The target is a rhodanese-like domain-containing protein from Butyricicoccus, with the sequence: MQIYRKTTQQMMADTRDKLILDLRKNREFRLGTIPGAVHIYWEDLQNQMQELPKDKPIYMMCYTGETSDEFAQWMQEHGWEAYSIEDGYRGFYRWQITQE

Its site is a largely helical surface where aromatic side chains lie among acidic ones. The binder is a nanobody that starts as: QVQLVESGGGLVQAGGSLRLSCAASGRTISTYAVGWFRQAQGKEREFVATISGSGGSTYYTNSVKGRFTISRDDATNTVYLQMNSLKPEDTAIYYCAASPRKESERPEEERVYLYWGQGTQVTVSS

Computed backbone of the complex, before any changes:
């Protein structure tokens, strides 16, 4: 397992105050997201990067995890505690249906 | 991590040609969109050209269309900018940049490029 990837279950088990980013398009975000997530479309993330906290974990979700993997790696190299959510929204949805 | 290194810059007379290279290391960039940007002294950095990941759609700023050609060689993990019919106003530091995606909705905007090289100087004398 890469140090920048976490499953949905691992993220939910992380009880620290954390930031969750949804990097998908606005329409996808409005149709359903991880509770508490903040929407920042991936094309806009770099412009907002310096506003993101370095003192708490940041979990990033996209549709499949591929884009968030790139950002998580880059952010860890630049001083953030950043994670990509494995399988993106699909992974969250699978986890969510097992909780109901 | 991805490292990008530009080369091929230099001094050239107006009307001449240069070929810039952007060599990537650390990871294969065949699925990354790669762009060239330039910054003249005292000006904001501006978009020049981009090529999408494998399959290679290209897009150019208007002032270089017909003179510049962007291409990629995935076997050598390198992107090229062929610059013909150079003008003094092409004088700038040229930067190679890579996006974490093979395509974007706004390929001309710096914000979609996550990895950047250090730049190579191109000087076109009149």
């Amino acid at each position: 397992m890469q140090i920048y990837r976490k499953t949905t279950q691992q993220m939910m088990a992380d009880t620290r105050d954390k930031l969750i980013l949804d990097l998908r398009k606005n329409r996808e975000f409005r149709l359903g997201t991880i509770p508490g997530a903040v929407h920042i479309y991936w094309e806009d993330l770099q412009n907002q990067m310096q506003e993101l906290p370095k003192d708490k974990p940041i979990y990033m979700m996209c549709y499949t995890g591929e884009t968030s993997d790139e950002f998580a790696q880059w952010m860890q190299e630049h001083g953030w505690e950043a994670y990509s959510i494995e399988d993106g929204y699909r992974g969250f949805y699978r986890w969510q249906i097992t909780q109901e | 991590q991805v490292q990008l290194v530009e080369s091929g810059g230099g001094l050239v007379q107006a009307g001449g040609s240069l070929r810039l290279s952007c060599a990537a290391s650390g990871r294969t960039i065949s699925t990354y969109a790669v762009g060239w940007f330039r910054q003249a002294q005292g000006k904001e950095r501006e978009f020049v050209a981009t090529i999408s990941g494998s399959g290679g759609s290209t897009y150019y700023t208007n002032s270089v269309k017909g003179r510049f050609t962007i291409s990629r060689d995935d076997a050598t993990n390198t992107v090229y900018l062929q610059m013909n019919s150079l003008k003094p106003e092409d004088t700038a530091i040229y930067y190679c940049a890579a996006s974490p995606r093979k395509e974007s909705e706004r390929p001309e905007e710096e914000r979609v490029y996550l990895y950047w090289g250090q730049g190579t100087q191109v000087t076109v004398s009149s």

Effects on binding, like the structures behind them, are computed rather than measured and may be mistaken. Residues are numbered sequentially along each chain, without an antibody numbering scheme.

The nanobody's third binding loop, CDR3, supplies most of the starting interface. It covers the target's Trp42, Phe71 and Trp74 and pairs charges with the target's Lys25, Glu43 and Asp44, while CDR1 reaches target Glu70. Each design is made from, and compared with, the current lead, which is initially the starting nanobody.

The first design combines E105H and L114Q in CDR3 and is predicted to be severely damaging. In the current lead, Glu105 forms a salt bridge with target Lys25, and Leu114 rests against target Gln46, Phe71 and Trp74. The variant has no reliable pose. Removing the negative charge and placing a polar amide against aromatic rings could both contribute.

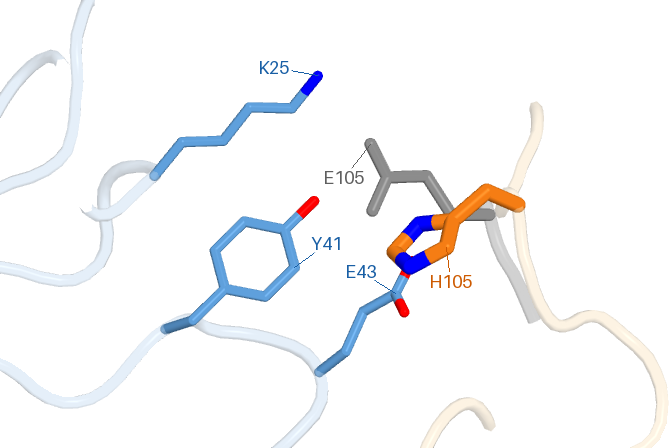
E105H overlaid on the current lead's pose near target Lys25, Tyr41 and Glu43, with the old side chain gray, the new one orange and target residues blue. Dashes in these pictures mark polar contacts in a single prediction; the text counts only contacts that most of the models share.

With R101L and R111L, the modelled interface deteriorates sharply. Binder Arg101 lies against target Trp42 and hydrogen-bonds to Thr67, while binder Arg111 pairs with target Asp44. Leucine can reproduce neither polar interaction, but without a dependable model of the complex, the cost cannot be assigned to either CDR3 position.

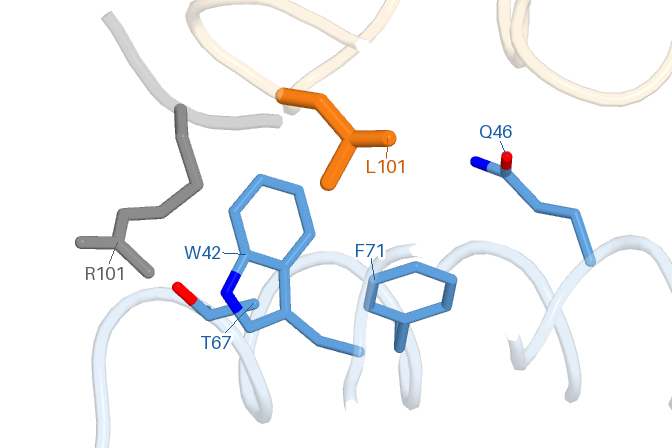
R101L with target Trp42, Gln46, Thr67 and Phe71.

R27H in CDR1, together with L114F, is predicted to be highly damaging. Histidine is shorter than arginine and mostly neutral, so it is unlikely to sustain the salt bridge from binder Arg27 to target Glu70. Phenylalanine keeps position 114 hydrophobic but adds bulk. How this variant would sit on the target is unresolved.

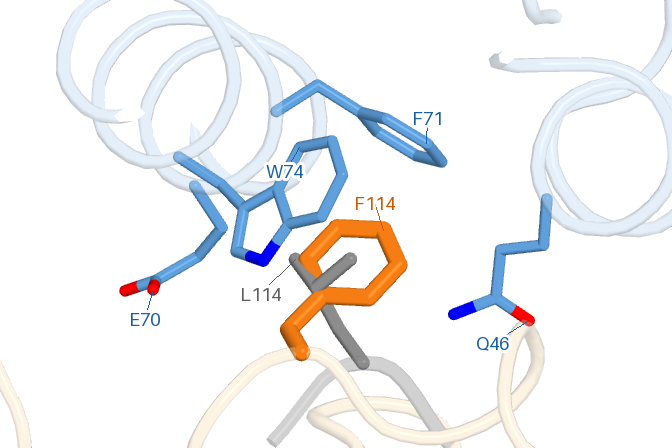
L114F beside target Gln46, Glu70, Phe71 and Trp74.

The adjacent CDR3 mutations Y113R and L114Y make the modelled interface deteriorate greatly. Binder Tyr113 hydrogen-bonds to target Gln46 through its backbone, which arginine could in principle also do. No convincing pose emerges, perhaps because the loop changes shape or because a large, polar-tipped ring fits poorly in the leucine's place.

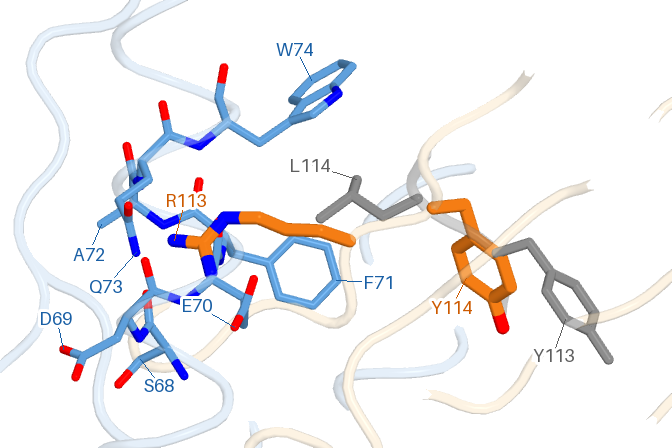
Y113R and L114Y overlaid on the current lead's pose, along the target stretch from Ser68 to Trp74.

A design carrying S99D and R106T, both in CDR3, is predicted to be strongly damaging. Binder Ser99 only grazes target Trp42, whereas binder Arg106 forms salt bridges with target Glu43 and Asp44. Both mutations make the loop more negative opposite an acidic surface, which may explain why the nanobody can no longer be placed reliably.

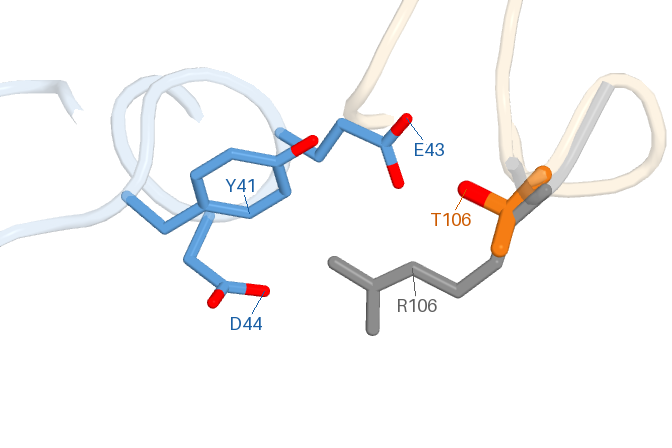
R106T overlaid on the current lead's pose near target Tyr41, Glu43 and Asp44.

When R27Y is paired with R111N, the modelled interface deteriorates severely. The binder gives up the arginines that pair with target Glu70 and Asp44, and its position becomes uncertain. Lost charge attraction is a plausible cause, though the altered side-chain shapes may matter too.

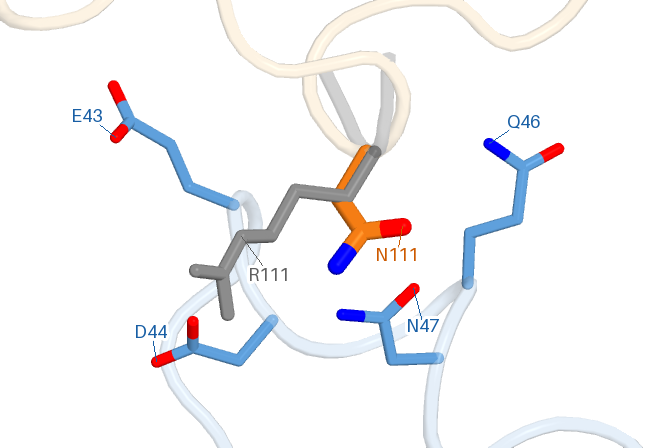
R111N overlaid on the current lead's pose by target Glu43, Asp44, Gln46 and Asn47.

V112T alone is predicted to be damaging. Threonine resembles valine in shape and still contacts target Trp42 and Glu43, but the neighboring backbone hydrogen bond from binder Arg111 to target Gln46 disappears. Exchanging a methyl for a hydroxyl may carry a desolvation cost or nudge this part of CDR3 out of position.

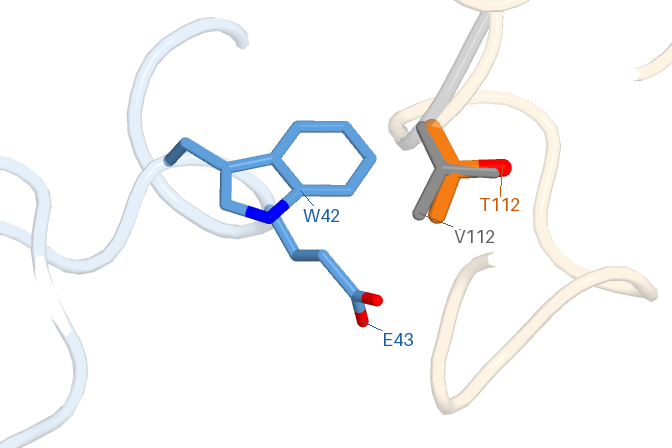
V112T against target Trp42 and Glu43.

The single mutation S104D causes a large deterioration of the modelled interface. Binder Ser104, in CDR3, sits against target Trp42, and the aspartate variant yields no trustworthy pose. A carboxylate is probably ill suited to a spot beside both that indole ring and the target's negatively charged Glu43.

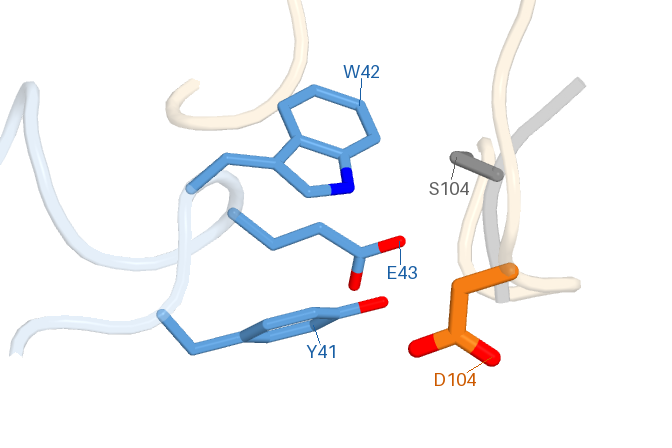
S104D overlaid on the current lead's pose beside target Tyr41, Trp42 and Glu43.

E103D with L114E is predicted to be very damaging. The first mutation shortens a CDR3 residue that hardly meets target Trp42, while the second puts a charge where leucine covers target Phe71 and Trp74. Burying that charge seems the likelier problem, although the mutations are not separated and the binding geometry is undetermined.

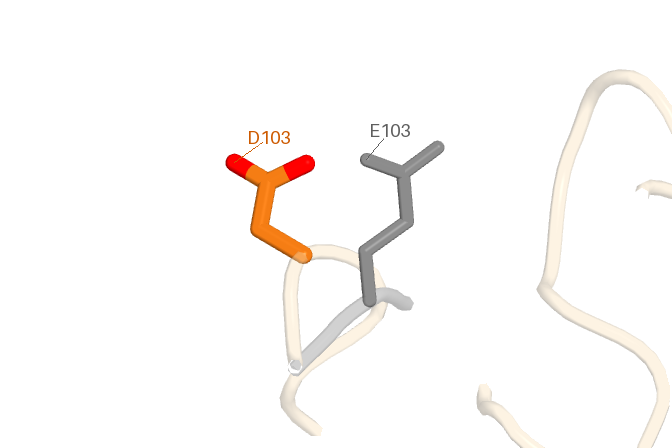
E103D overlaid on the current lead's pose, with no target residue close enough to be drawn.

Introducing P100G and L114A makes the modelled interface deteriorate drastically. Binder Pro100 nestles against target Trp42, Glu70 and Phe71, and its ring restricts the CDR3 backbone. Glycine removes that surface and restraint, while alanine trims away most of binder Leu114. Reduced packing and a looser loop could account for the lack of a well-defined complex.

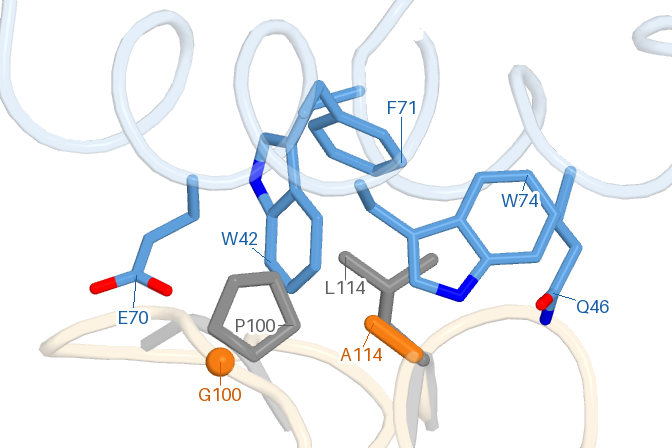
P100G and L114A overlaid on the current lead's pose with target Trp42, Gln46, Glu70, Phe71 and Trp74.

On its own, R27Y is predicted to be damaging. The tyrosine only brushes target Glu70, where arginine made a salt bridge, and a new hydrogen bond from binder Ser104 to target Glu43 apparently does not compensate. The loss is smaller than with R27Y and R111N together, suggesting that the asparagine adds to the harm in that pair.

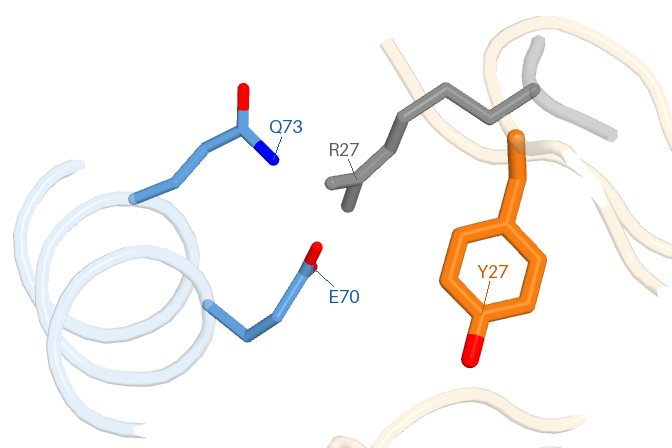
R27Y near target Glu70 and Gln73.

With R111Q, the modelled interface improves, and this design becomes the current lead. Glutamine gives up the salt bridge to target Asp44 but retains the backbone hydrogen bond to Gln46 and the contact with Asn47. Binder Ser104 also gains a hydrogen bond to target Glu43. The charge at position 111 thus appears dispensable, though the contacts do not fully explain the gain, since the same Ser104 bond appears with R27Y.

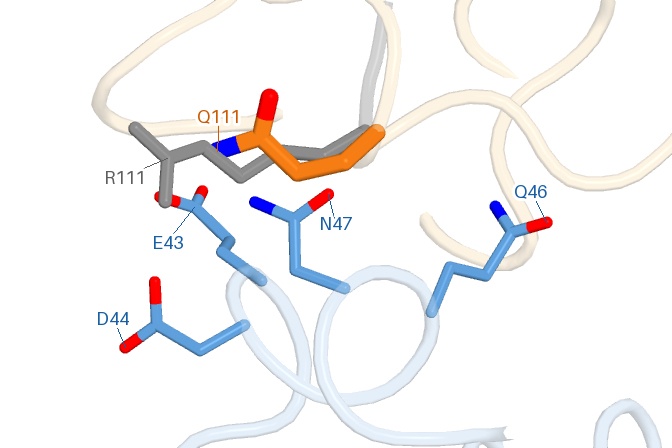
R111Q with target Glu43, Asp44, Gln46 and Asn47.

Adding V112T and L114G to this lead is predicted to be severely damaging. Glycine removes the side chain that now touches target Gln46, Glu70, Phe71 and Trp74, and no credible pose remains. Because V112T alone does less harm in the starting nanobody, the missing leucine probably accounts for much of the difference.

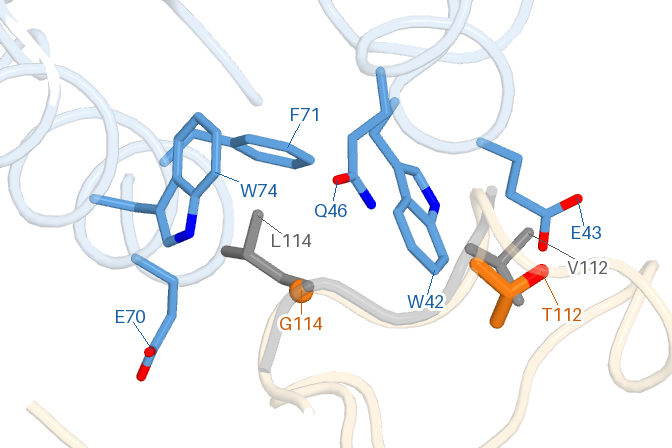
V112T and L114G overlaid on the current lead's pose with target Trp42, Glu43, Gln46, Glu70, Phe71 and Trp74.

The modelled interface deteriorates with Q111N and L114F. Binder Asn111 keeps the glutamine's contacts and adds a hydrogen bond to the backbone of target Glu43. Binder Phe114 reaches target Trp42 and Leu45 but leaves Glu70. Elsewhere, despite some added packing, binder Pro100 loses contact with target Trp42, and binder Arg101 and Tyr115 lose their hydrogen bonds to target Thr67 and Glu70, respectively. The larger ring may gain its contacts by displacing the rest of the loop, although the asparagine could share responsibility.

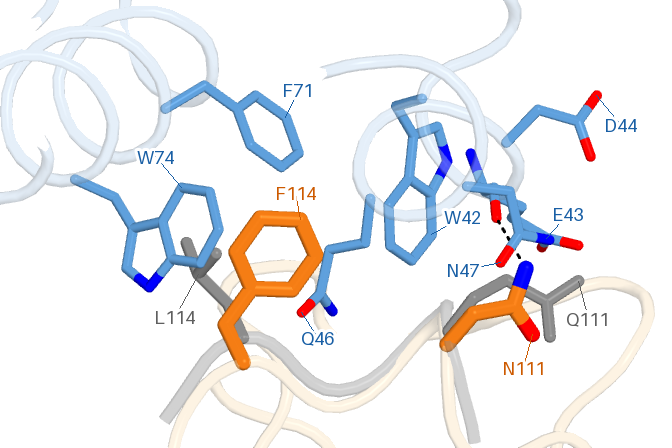
Q111N and L114F among target Trp42, Glu43, Asp44, Gln46, Asn47, Phe71 and Trp74.

Y32L, in CDR1, is predicted to be highly damaging. Binder Tyr32 both lies against target Glu70 and hydrogen-bonds to it. Leucine offers neither a flat ring nor a side-chain donor, and the absence of a reliable pose suggests that at least one of these features matters.

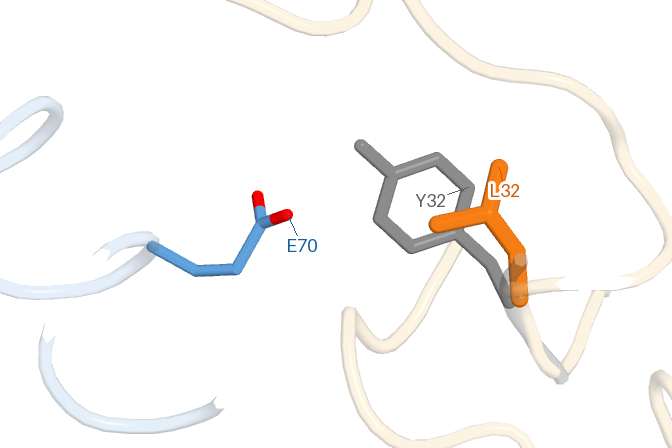
Y32L overlaid on the current lead's pose next to target Glu70.

Combining Y32R with S104G makes the modelled interface deteriorate steeply. Arginine could in principle pair with target Glu70, but it lacks the tyrosine's ring. Glycine removes the serine side chain that meets target Trp42 and Glu43, and may loosen CDR3. The complex is too uncertain to show which change matters more.

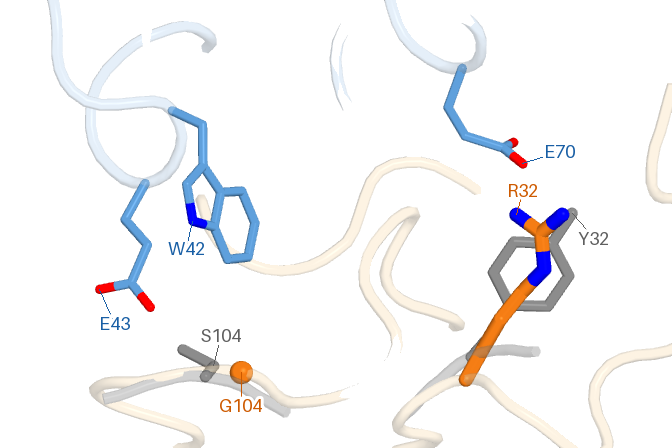
Y32R and S104G overlaid on the current lead's pose with target Trp42, Glu43 and Glu70.

Y32H together with R101S is predicted to be advantageous, and both join R111Q in the current lead. Binder His32 preserves the packing and hydrogen bond with target Glu70, consistent with a preference for a polar aromatic ring. Binder Ser101 still touches target Trp42 but gives up Thr67, which binder Pro100 now contacts. The smaller residue may let the loop settle closer, though neither mutation can be credited alone.

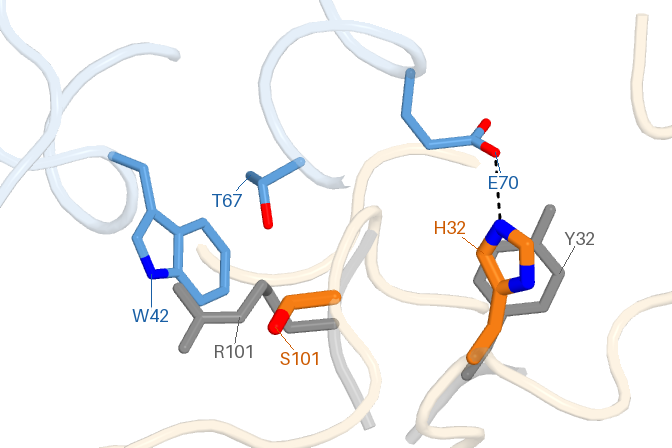
Y32H and R101S with target Trp42, Thr67 and Glu70.

With S104A and E105D, the modelled interface improves, and both mutations are kept. Binder Ala104 stays against target Trp42 while losing the serine's hydrogen bond to Glu43. Binder Asp105 retains the salt bridge to target Lys25 and the backbone hydrogen bond to Glu43, whose like charge remains nearby, and adds a hydrogen bond to target Tyr41. Binder Gln111 also gains one to the backbone of target Glu43. The benefit could come from a methyl group suiting the indole, a better placed carboxylate, or both.

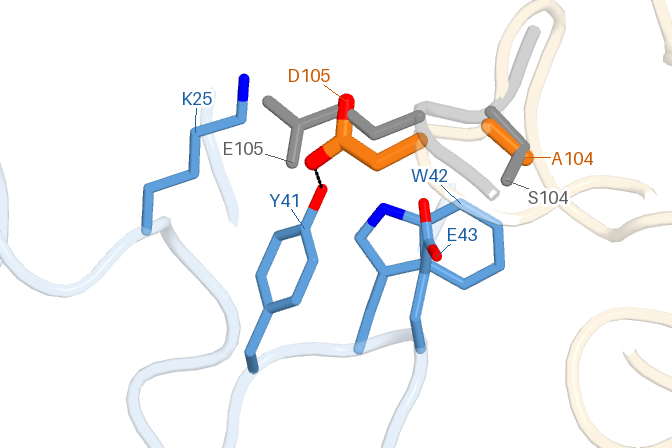
S104A and E105D with target Lys25, Tyr41, Trp42 and Glu43.

This design is the best overall, and its modelled interface is greatly improved over the start. It carries Y32H, R101S, S104A, E105D and R111Q: QVQLVESGGGLVQAGGSLRLSCAASGRTISTHAVGWFRQAQGKEREFVATISGSGGSTYYTNSVKGRFTISRDDATNTVYLQMNSLKPEDTAIYYCAASPSKEADRPEEEQVYLYWGQGTQVTVSS

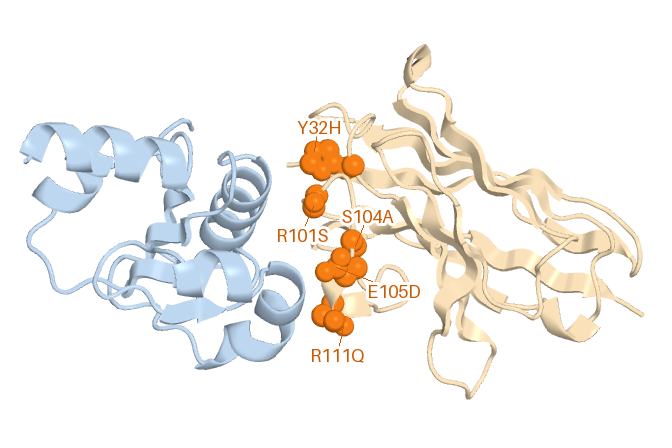
The whole final complex, with the target pale blue, the binder pale orange and side chains that differ from the start shown as orange spheres.

Against this target, the predictions favor compact, uncharged side chains over the aromatic patch of Trp42, Phe71 and Trp74. The binder's Pro100, Val112 and Leu114 provide nonpolar packing there, with Tyr115 alongside and the small Ser101 and Ala104 against target Trp42. Threonine at 112 and aspartate at 104 are each disfavored on their own. Every design that replaces Leu114 also fares worse, although each includes another mutation.

Around that patch, the predictions favor well-placed polar groups. Target Glu70 is met by the binder's Arg27, Tyr115 and a polar ring at position 32, although His32 keeps only its packing in the final model. Binder Arg106 pairs with target Glu43 and Asp44, and a short acid at binder position 105 engages target Lys25 and Tyr41. The backbone at binder positions 111 and 113 holds target Gln46, with neutral glutamine preferred to arginine at 111, so not every salt bridge is worth preserving. The models argue chiefly against removing the binder's Arg27 or its ring at 32, adding negative charge over the target's aromatic patch, and gaining local contacts at the expense of the rest of CDR3.